User: The target is an EspG family protein of the ESAT-6 secretion system from Actinomadura: MGELMGGFDELPRVRRGPLPSLYAALRRRAPQVATVRPDGGGGLLHVSYRGQEGRVVWDDDREQFAWHSGGSGQIGSDVEKAAELIAWALGARTGPATSG

The starting design is a 79-residue minibinder: SAEEELIKAMEEFGEKMDKKLDKAEELRKTMSKEEVVEIVRRELEEFAKEKGYGEIPEIRENESDSIRYLEEVLDELDQ

Modelled complex:
């Protein structure tokens, strides 16, 4: 029965995890923010801008993005709004929300 | 580590992009949008090649996103 869950021949179009989606949104909305995922999918999104940095996780229990370090509290579950909040918290100018 | 090197590369590219945004806004006063975008595209490409970042997929995609972002910024200035 695991075959159904693992049969993602069209992976780029199939359900992305929340951190990869946030990563893509940050690159679009604020390309000046250095946004990097750890190798091996370690569940942290590293963000940095002008010497201010943080790490963001997806809190499975609350189904929201949250600061792991560099900020505090919950960020919310909407990918585009989370990208906006993160960029704002770092002091970075954002562009309009778009889907890729 | 490879992760630390990628973060540093992305930070350097982002700093360069910020500076090119400021330059682009100033150049737009005397040049067309298309001319300004081409200048910035070339300068970002040259920077990436000089630093050895041109082969990093994340930098290549970020360059494309940066140009799209620049076009939006310049469009807003024209309003």
């Amino acid at each position: 029965m695991g075959e159904l869950m693992g049969g993602f021949d069209e992976l780029p179009r199939v359900r992305r995890g929340p951190l990869p989606s946030l990563y893509a949104a940050l690159r679009r909305r604020a390309p000046q923010v250095a946004t990097v995922r750890p190798d091996g999918g370690g569940g942290l999104l590293h963000v940095s801008y002008r010497g201010q940095e943080g790490r963001v996780v997806w809190d499975d229990d609350r189904e929201q993005f949250a600061w792991h370090s560099g900020g505090s509290g919950q960020i919310g579950s909407d990918v585009e709004k989370a990208a906006e909040l993160i960029a704002w918290a770092l002091g970075a100018r954002t562009g309009p929300a778009t889907s890729g | 580590s490879a992760e630390e090197e990628l973060i540093k590369a992305m930070e350097e590219f982002g700093e360069k992009m910020d500076k090119k945004l400021d330059k682009a806004e100033e150049l737009r006063k005397t040049m067309s949008k298309e001319e300004v975008v081409e200048i910035v595209r070339r300068e970002l490409e040259e920077f990436a090649k000089e630093k050895g970042y041109g082969e990093i997929p994340e930098i290549r995609e970020n360059e494309s996103d940066s140009i799209r972002y620049l076009e939006e910024v310049l469009d807003e200035l024209d309003q």

How does it sit on the target?

Advisor: All structures and outcomes here are computed predictions, untested by experiment. The binder's first helix lies along the target's strands, with Leu6, Ile7 and Met10 around target Val36. Binder Glu11 and Asp18 hydrogen-bond to target Ser48 and Tyr49, respectively. From the third helix, Glu61 and Asp65 meet target Arg27, while Asn62, Ser66 and Tyr69 surround target Pro31 in a loop.

User: What do Ile7Leu, Met10Leu and Asn62Gln do?

Advisor: Together they are predicted to be very helpful, making this the current lead. Leu7 keeps target Val36 and His46 and adds Ala34 and Ser48, while Leu10 leaves Val36 but stays on Ala34. Gln62 retains the hydrogen bond to target Pro31's backbone and also reaches Arg27. A closer fit may explain the gain, but no single change can be credited.

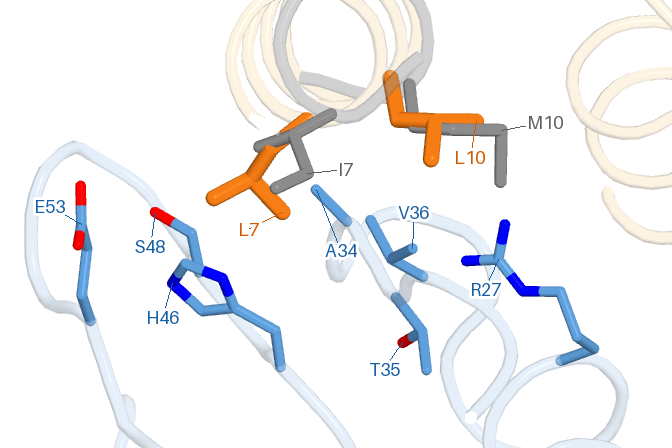
Ile7Leu and Met10Leu near target Ala34, Val36 and His46, with old side chains gray, new ones orange and target residues blue. Only one of the repeated predictions is pictured each time, with dashes for its possible hydrogen bonds; the description keeps to bonds found in a majority of the models.

User: What about Glu25Trp, Asp65Ile and Tyr69Asp?

Advisor: This round is predicted to be very harmful. In the current lead, Glu25 forms a salt bridge with target Arg93, Asp65 rests against Arg27, and Tyr69 covers Arg29, Pro31 and Gly95. The variant cannot be placed reliably, so its contacts are unknown.

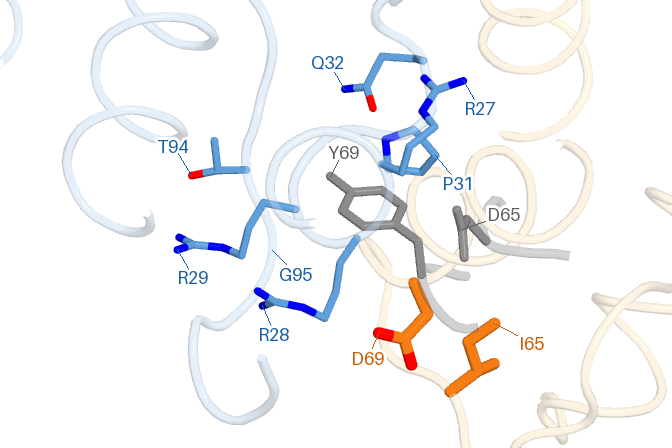
Tyr69Asp and Asp65Ile overlaid on the earlier pose, near target Arg27 and Pro31.

User: And Glu11Met with Glu72Asp?

Advisor: The pair is predicted to be very harmful, leaving no dependable pose. Methionine cannot reproduce Glu11's hydrogen bonds to target Ser48 and the Gly51 backbone. Shortening Glu72, which lies against target Pro96, could also contribute.

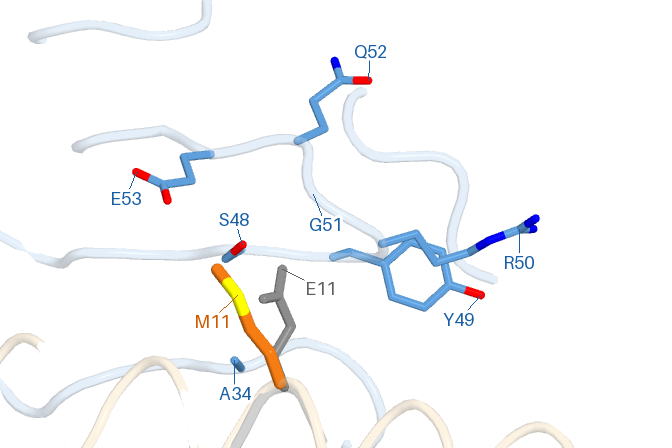
Glu11Met overlaid on the earlier pose, near target Ser48 and Gly51.

User: How do Glu50Lys and Gln62Met fare?

Advisor: They are predicted to do considerable harm. Binder position 50, in the second helix, has no lasting target contact either way. Met62 loses glutamine's bond to the target Pro31 backbone and only grazes that region, suggesting that a hydrogen-bond donor matters here.

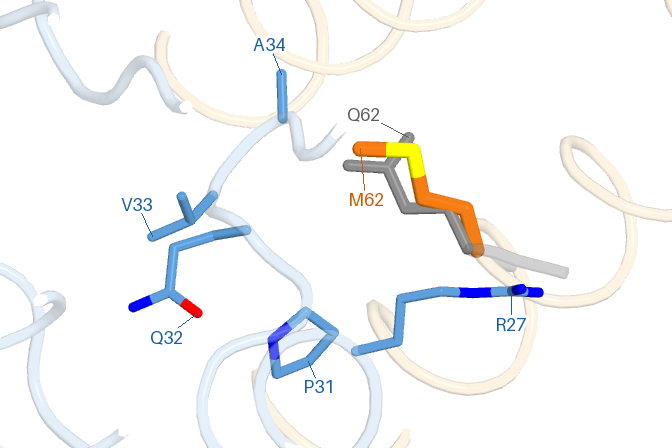
Gln62Met near target Pro31, Val33 and Ala34.

User: What does Glu55Phe do?

Advisor: It is predicted to be harmless, with no real gain, so the current lead stays. Neither side chain at this binder loop position engages the target steadily, which probably explains the tolerance.

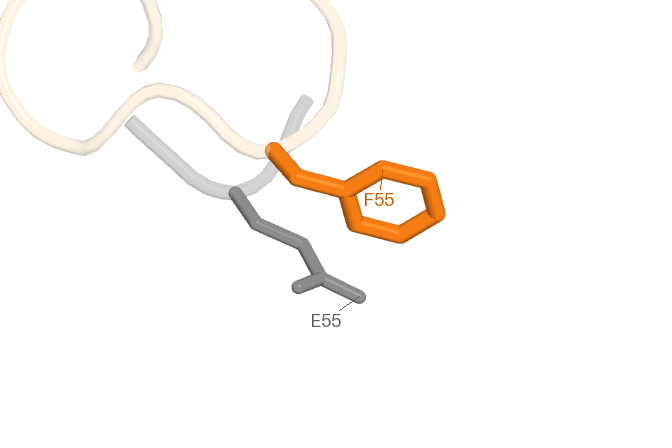
Glu55Phe, with no target residue close enough to draw.

User: What about Glu3Ile, Leu6Lys and Leu7Phe?

Advisor: These are predicted to be very harmful. Binder positions 3 and 6 both let go of target Val36, although Phe7 keeps leucine's partners and adds Val47. Uncovering the nonpolar Val36 may cost more than the ring supplies.

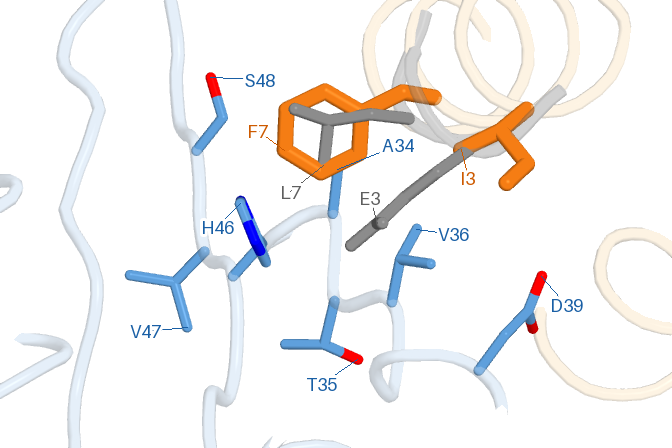
Leu7Phe and Glu3Ile near target Val36, His46 and Val47.

User: And Gln62Gly with Glu72Arg?

Advisor: The prediction is again very harmful, and the binder's placement becomes uncertain. Glycine has no side chain to bond with target Pro31 and tends to destabilize helices. Arg72 reverses a charge beside target Pro96, so either change could be responsible.

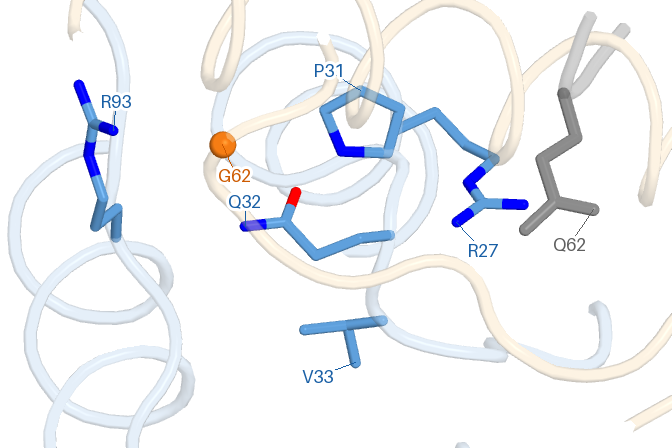
Gln62Gly overlaid on the earlier pose, near target Arg27 and Pro31.

User: What happens with Glu11Gln alone?

Advisor: It is predicted to be harmful. Gln11 still hydrogen-bonds to target Ser48, but loses the bond to the Gly51 backbone and the packing against Ala34 and Ser48. Since the side chains are similar in size, this site appears to prefer a carboxylate to a neutral amide.

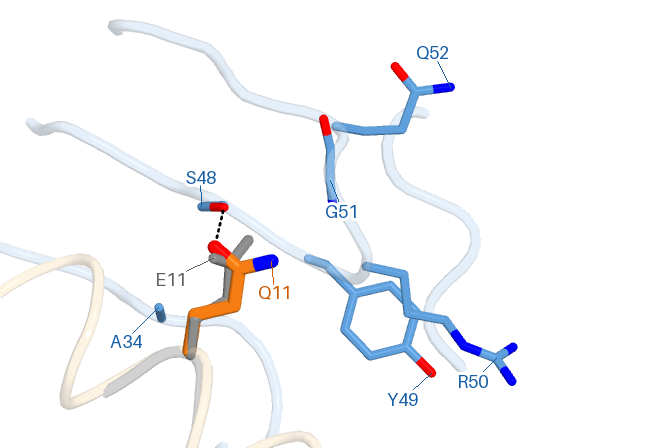
Glu11Gln near target Ala34, Ser48 and Gly51.

User: How about Met17Phe, Asp18Glu and Gln62Tyr?

Advisor: This combination is predicted to be very harmful. Binder position 17 still only brushes the target. Glu18 keeps target Tyr49 and trades Gln32 for a salt bridge with Arg50. Tyr62 bonds to the backbone of target Pro31 and Val33 but leaves Arg27, and binder Glu61 loses target Tyr23. These mixed shifts do not clearly explain so large a drop.

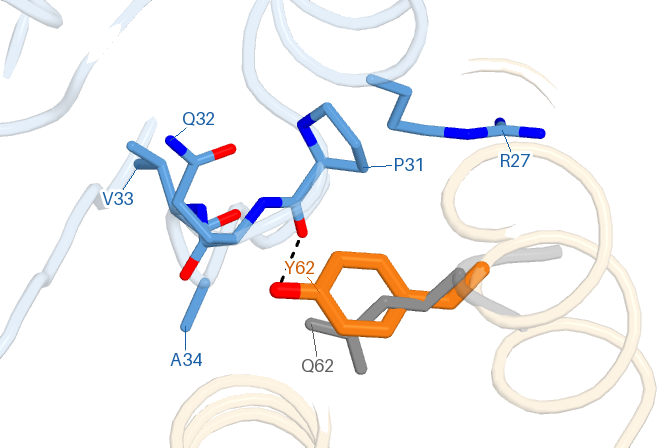
Gln62Tyr near target Arg27, Pro31 and Val33.

User: What of Leu6Ile, Asp18Ser and Leu21Phe?

Advisor: Substantial harm is predicted. Ile6 loses target Val36, and Ser18 keeps a hydrogen bond to Tyr49 but no longer nestles against it or Gln32. Phe21 swaps a faint contact with target Arg93 for one with Gln32. Reduced packing along the first helix is a plausible cause.

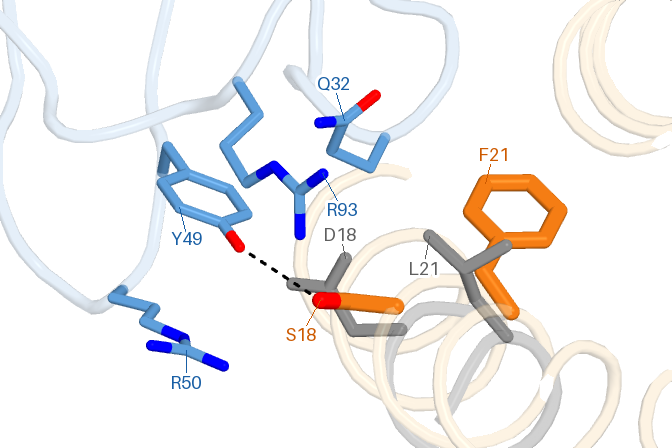
Asp18Ser and Leu21Phe near target Gln32, Tyr49 and Arg93.

User: And Glu11Tyr with Asp65Phe?

Advisor: They are predicted to be very harmful, with no trustworthy placement. Bulky rings replace the acids facing target Ser48, Gly51 and Arg27, and probably suit those polar surroundings poorly.

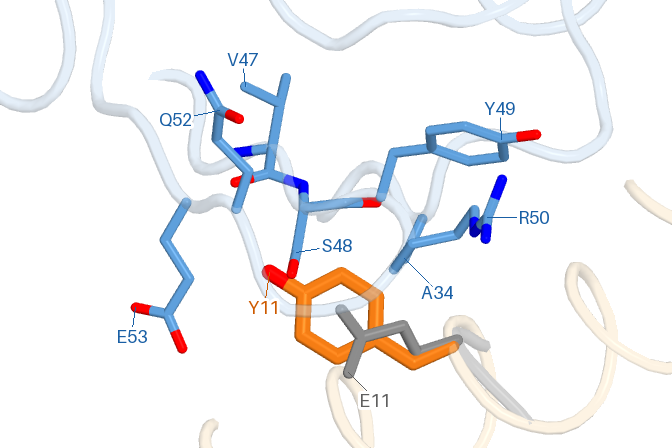
Glu11Tyr overlaid on the earlier pose, near target Ser48, Tyr49 and Arg50.

User: What do Glu61Asp, Tyr69Ser and Glu72Asp do?

Advisor: This round, too, is predicted to be very harmful. In the current lead, Glu61 reaches target Tyr23 and Arg37, Tyr69 covers Pro31, and Glu72 meets Pro96. The shorter replacements may not span those gaps, though the pose is too uncertain to tell.

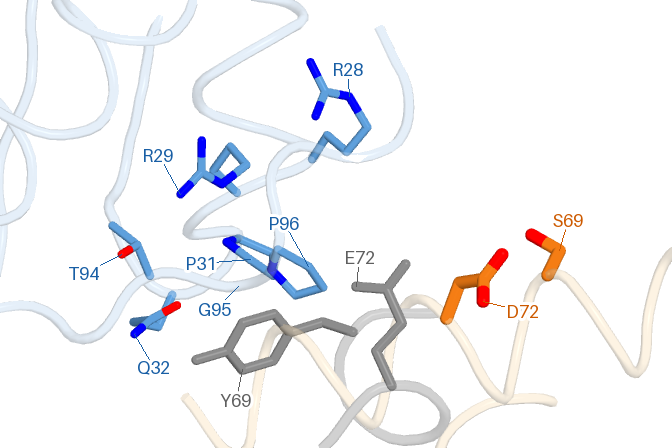
Tyr69Ser and Glu72Asp overlaid on the earlier pose, near target Pro31 and Pro96.

User: How about Glu3Asp, Met17His and Glu58Lys?

Advisor: The set is predicted to be very harmful. Asp3 still touches target Val36 but sits near Asp39, where like charges may repel. His17 remains peripheral, while Lys58 now skims target Tyr23 and Arg27. Binder Glu61 also gives up target Tyr23 for a backbone hydrogen bond with Arg27, so the cause is not isolated.

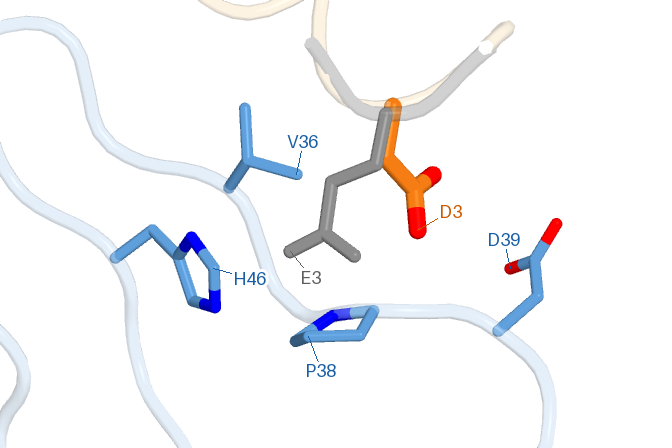
Glu3Asp near target Val36 and Asp39.

User: What happens with Glu11Asp alone?

Advisor: This change is predicted to be helpful and enters the current lead. Asp11 leaves target Ala34, keeps the hydrogen bonds to Ser48 and the Gly51 backbone, and adds bonds to the backbone of Tyr49 and Arg50. The shorter side chain seems to hold its carboxylate where the target's backbone NH groups can cradle it.

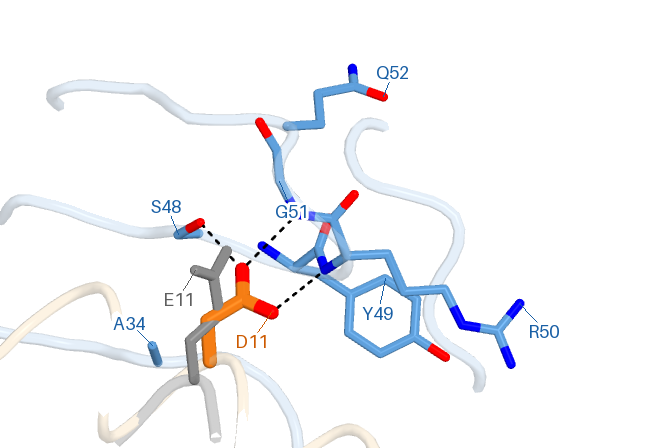
Glu11Asp near target Ser48, Tyr49, Arg50 and Gly51.

User: And Glu3Asp, Asp22Thr and Gln62Gly?

Advisor: They are predicted to be very harmful, and no clear pose emerges. In the current lead, Glu3 hydrogen-bonds to target His46, Asp22 only grazes Arg93, and Gln62 bonds to the Pro31 backbone. Disturbing either bond could contribute.

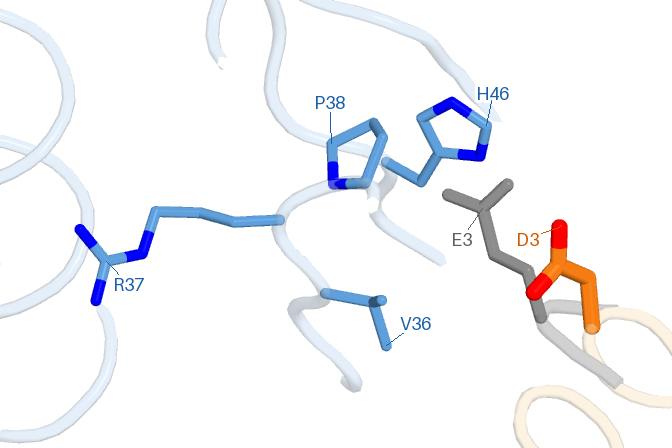
Glu3Asp overlaid on the earlier pose, near target Val36, Pro38 and His46.

User: What about Glu3Tyr, Tyr69Thr and Glu72His?

Advisor: A very harmful effect is predicted, with the new contacts unresolved. Threonine probably cannot match Tyr69's spread across target Pro31, Thr94 and Gly95. Glu3's bond to target His46 is also at stake, whereas Glu72 has only a glancing contact with Pro96.

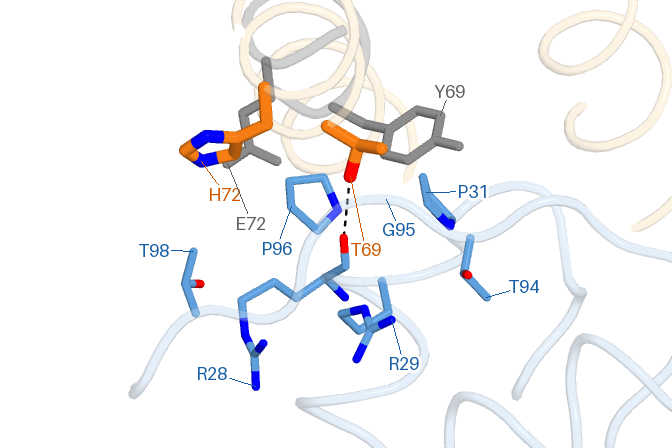
Tyr69Thr and Glu72His near target Pro31, Gly95 and Pro96.

User: How do Ser66Phe and Val73Ile fare?

Advisor: The pair is predicted to be helpful, and both are kept. Phe66 rests on target Pro31, which serine scarcely reaches, and Ile73 meets Arg93, where valine has no steady contact. Binder Tyr69 also gains hydrogen bonds to target Gln32 and the Arg93 backbone. Larger nonpolar side chains likely fill spare room, though their contributions cannot be separated.

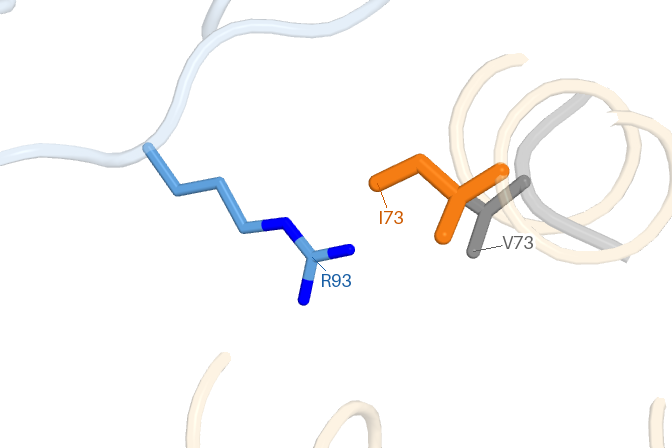
Val73Ile beside target Arg93.

User: Which design is best overall?

Advisor: The one carrying Ile7Leu, Met10Leu, Glu11Asp, Asn62Gln, Ser66Phe and Val73Ile, predicted to be far better than the start: SAEEELLKALDEFGEKMDKKLDKAEELRKTMSKEEVVEIVRRELEEFAKEKGYGEIPEIREQESDFIRYLEEILDELDQ

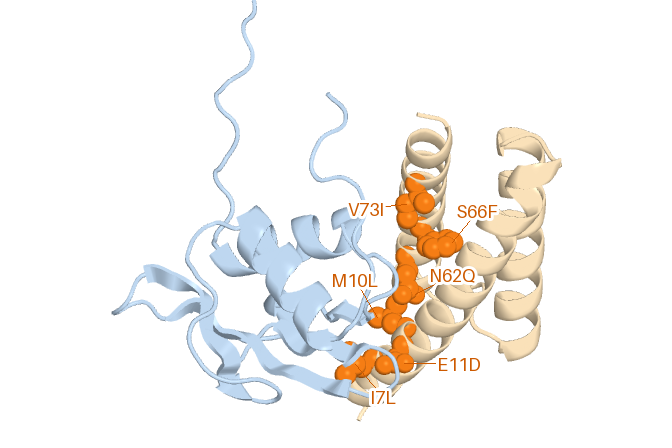
The final complex, with the target pale blue, the binder pale orange and side chains that differ from the start as orange spheres.

User: What does this target want from a binder?

Advisor: On the first helix, the predictions favor leucines at 7 and 10 against the target strands around Ala34, and Asp18 bonding to target Gln32 and Tyr49. The clearest preference, supported by single changes, is a short acid at 11 facing target Ser48 through Gly51.

On the third helix, they favor Gln62 bonding to target Pro31's backbone, aromatic rings at 66 and 69 over that proline, acids at 61 and 65 beside target Arg27, and Ile73 against target Arg93.

They disfavor a neutral residue at 11. Less certainly, because those changes come in groups, they also argue against replacing Gln62, shrinking Tyr69, uncovering target Val36 or bringing an acid close to target Asp39.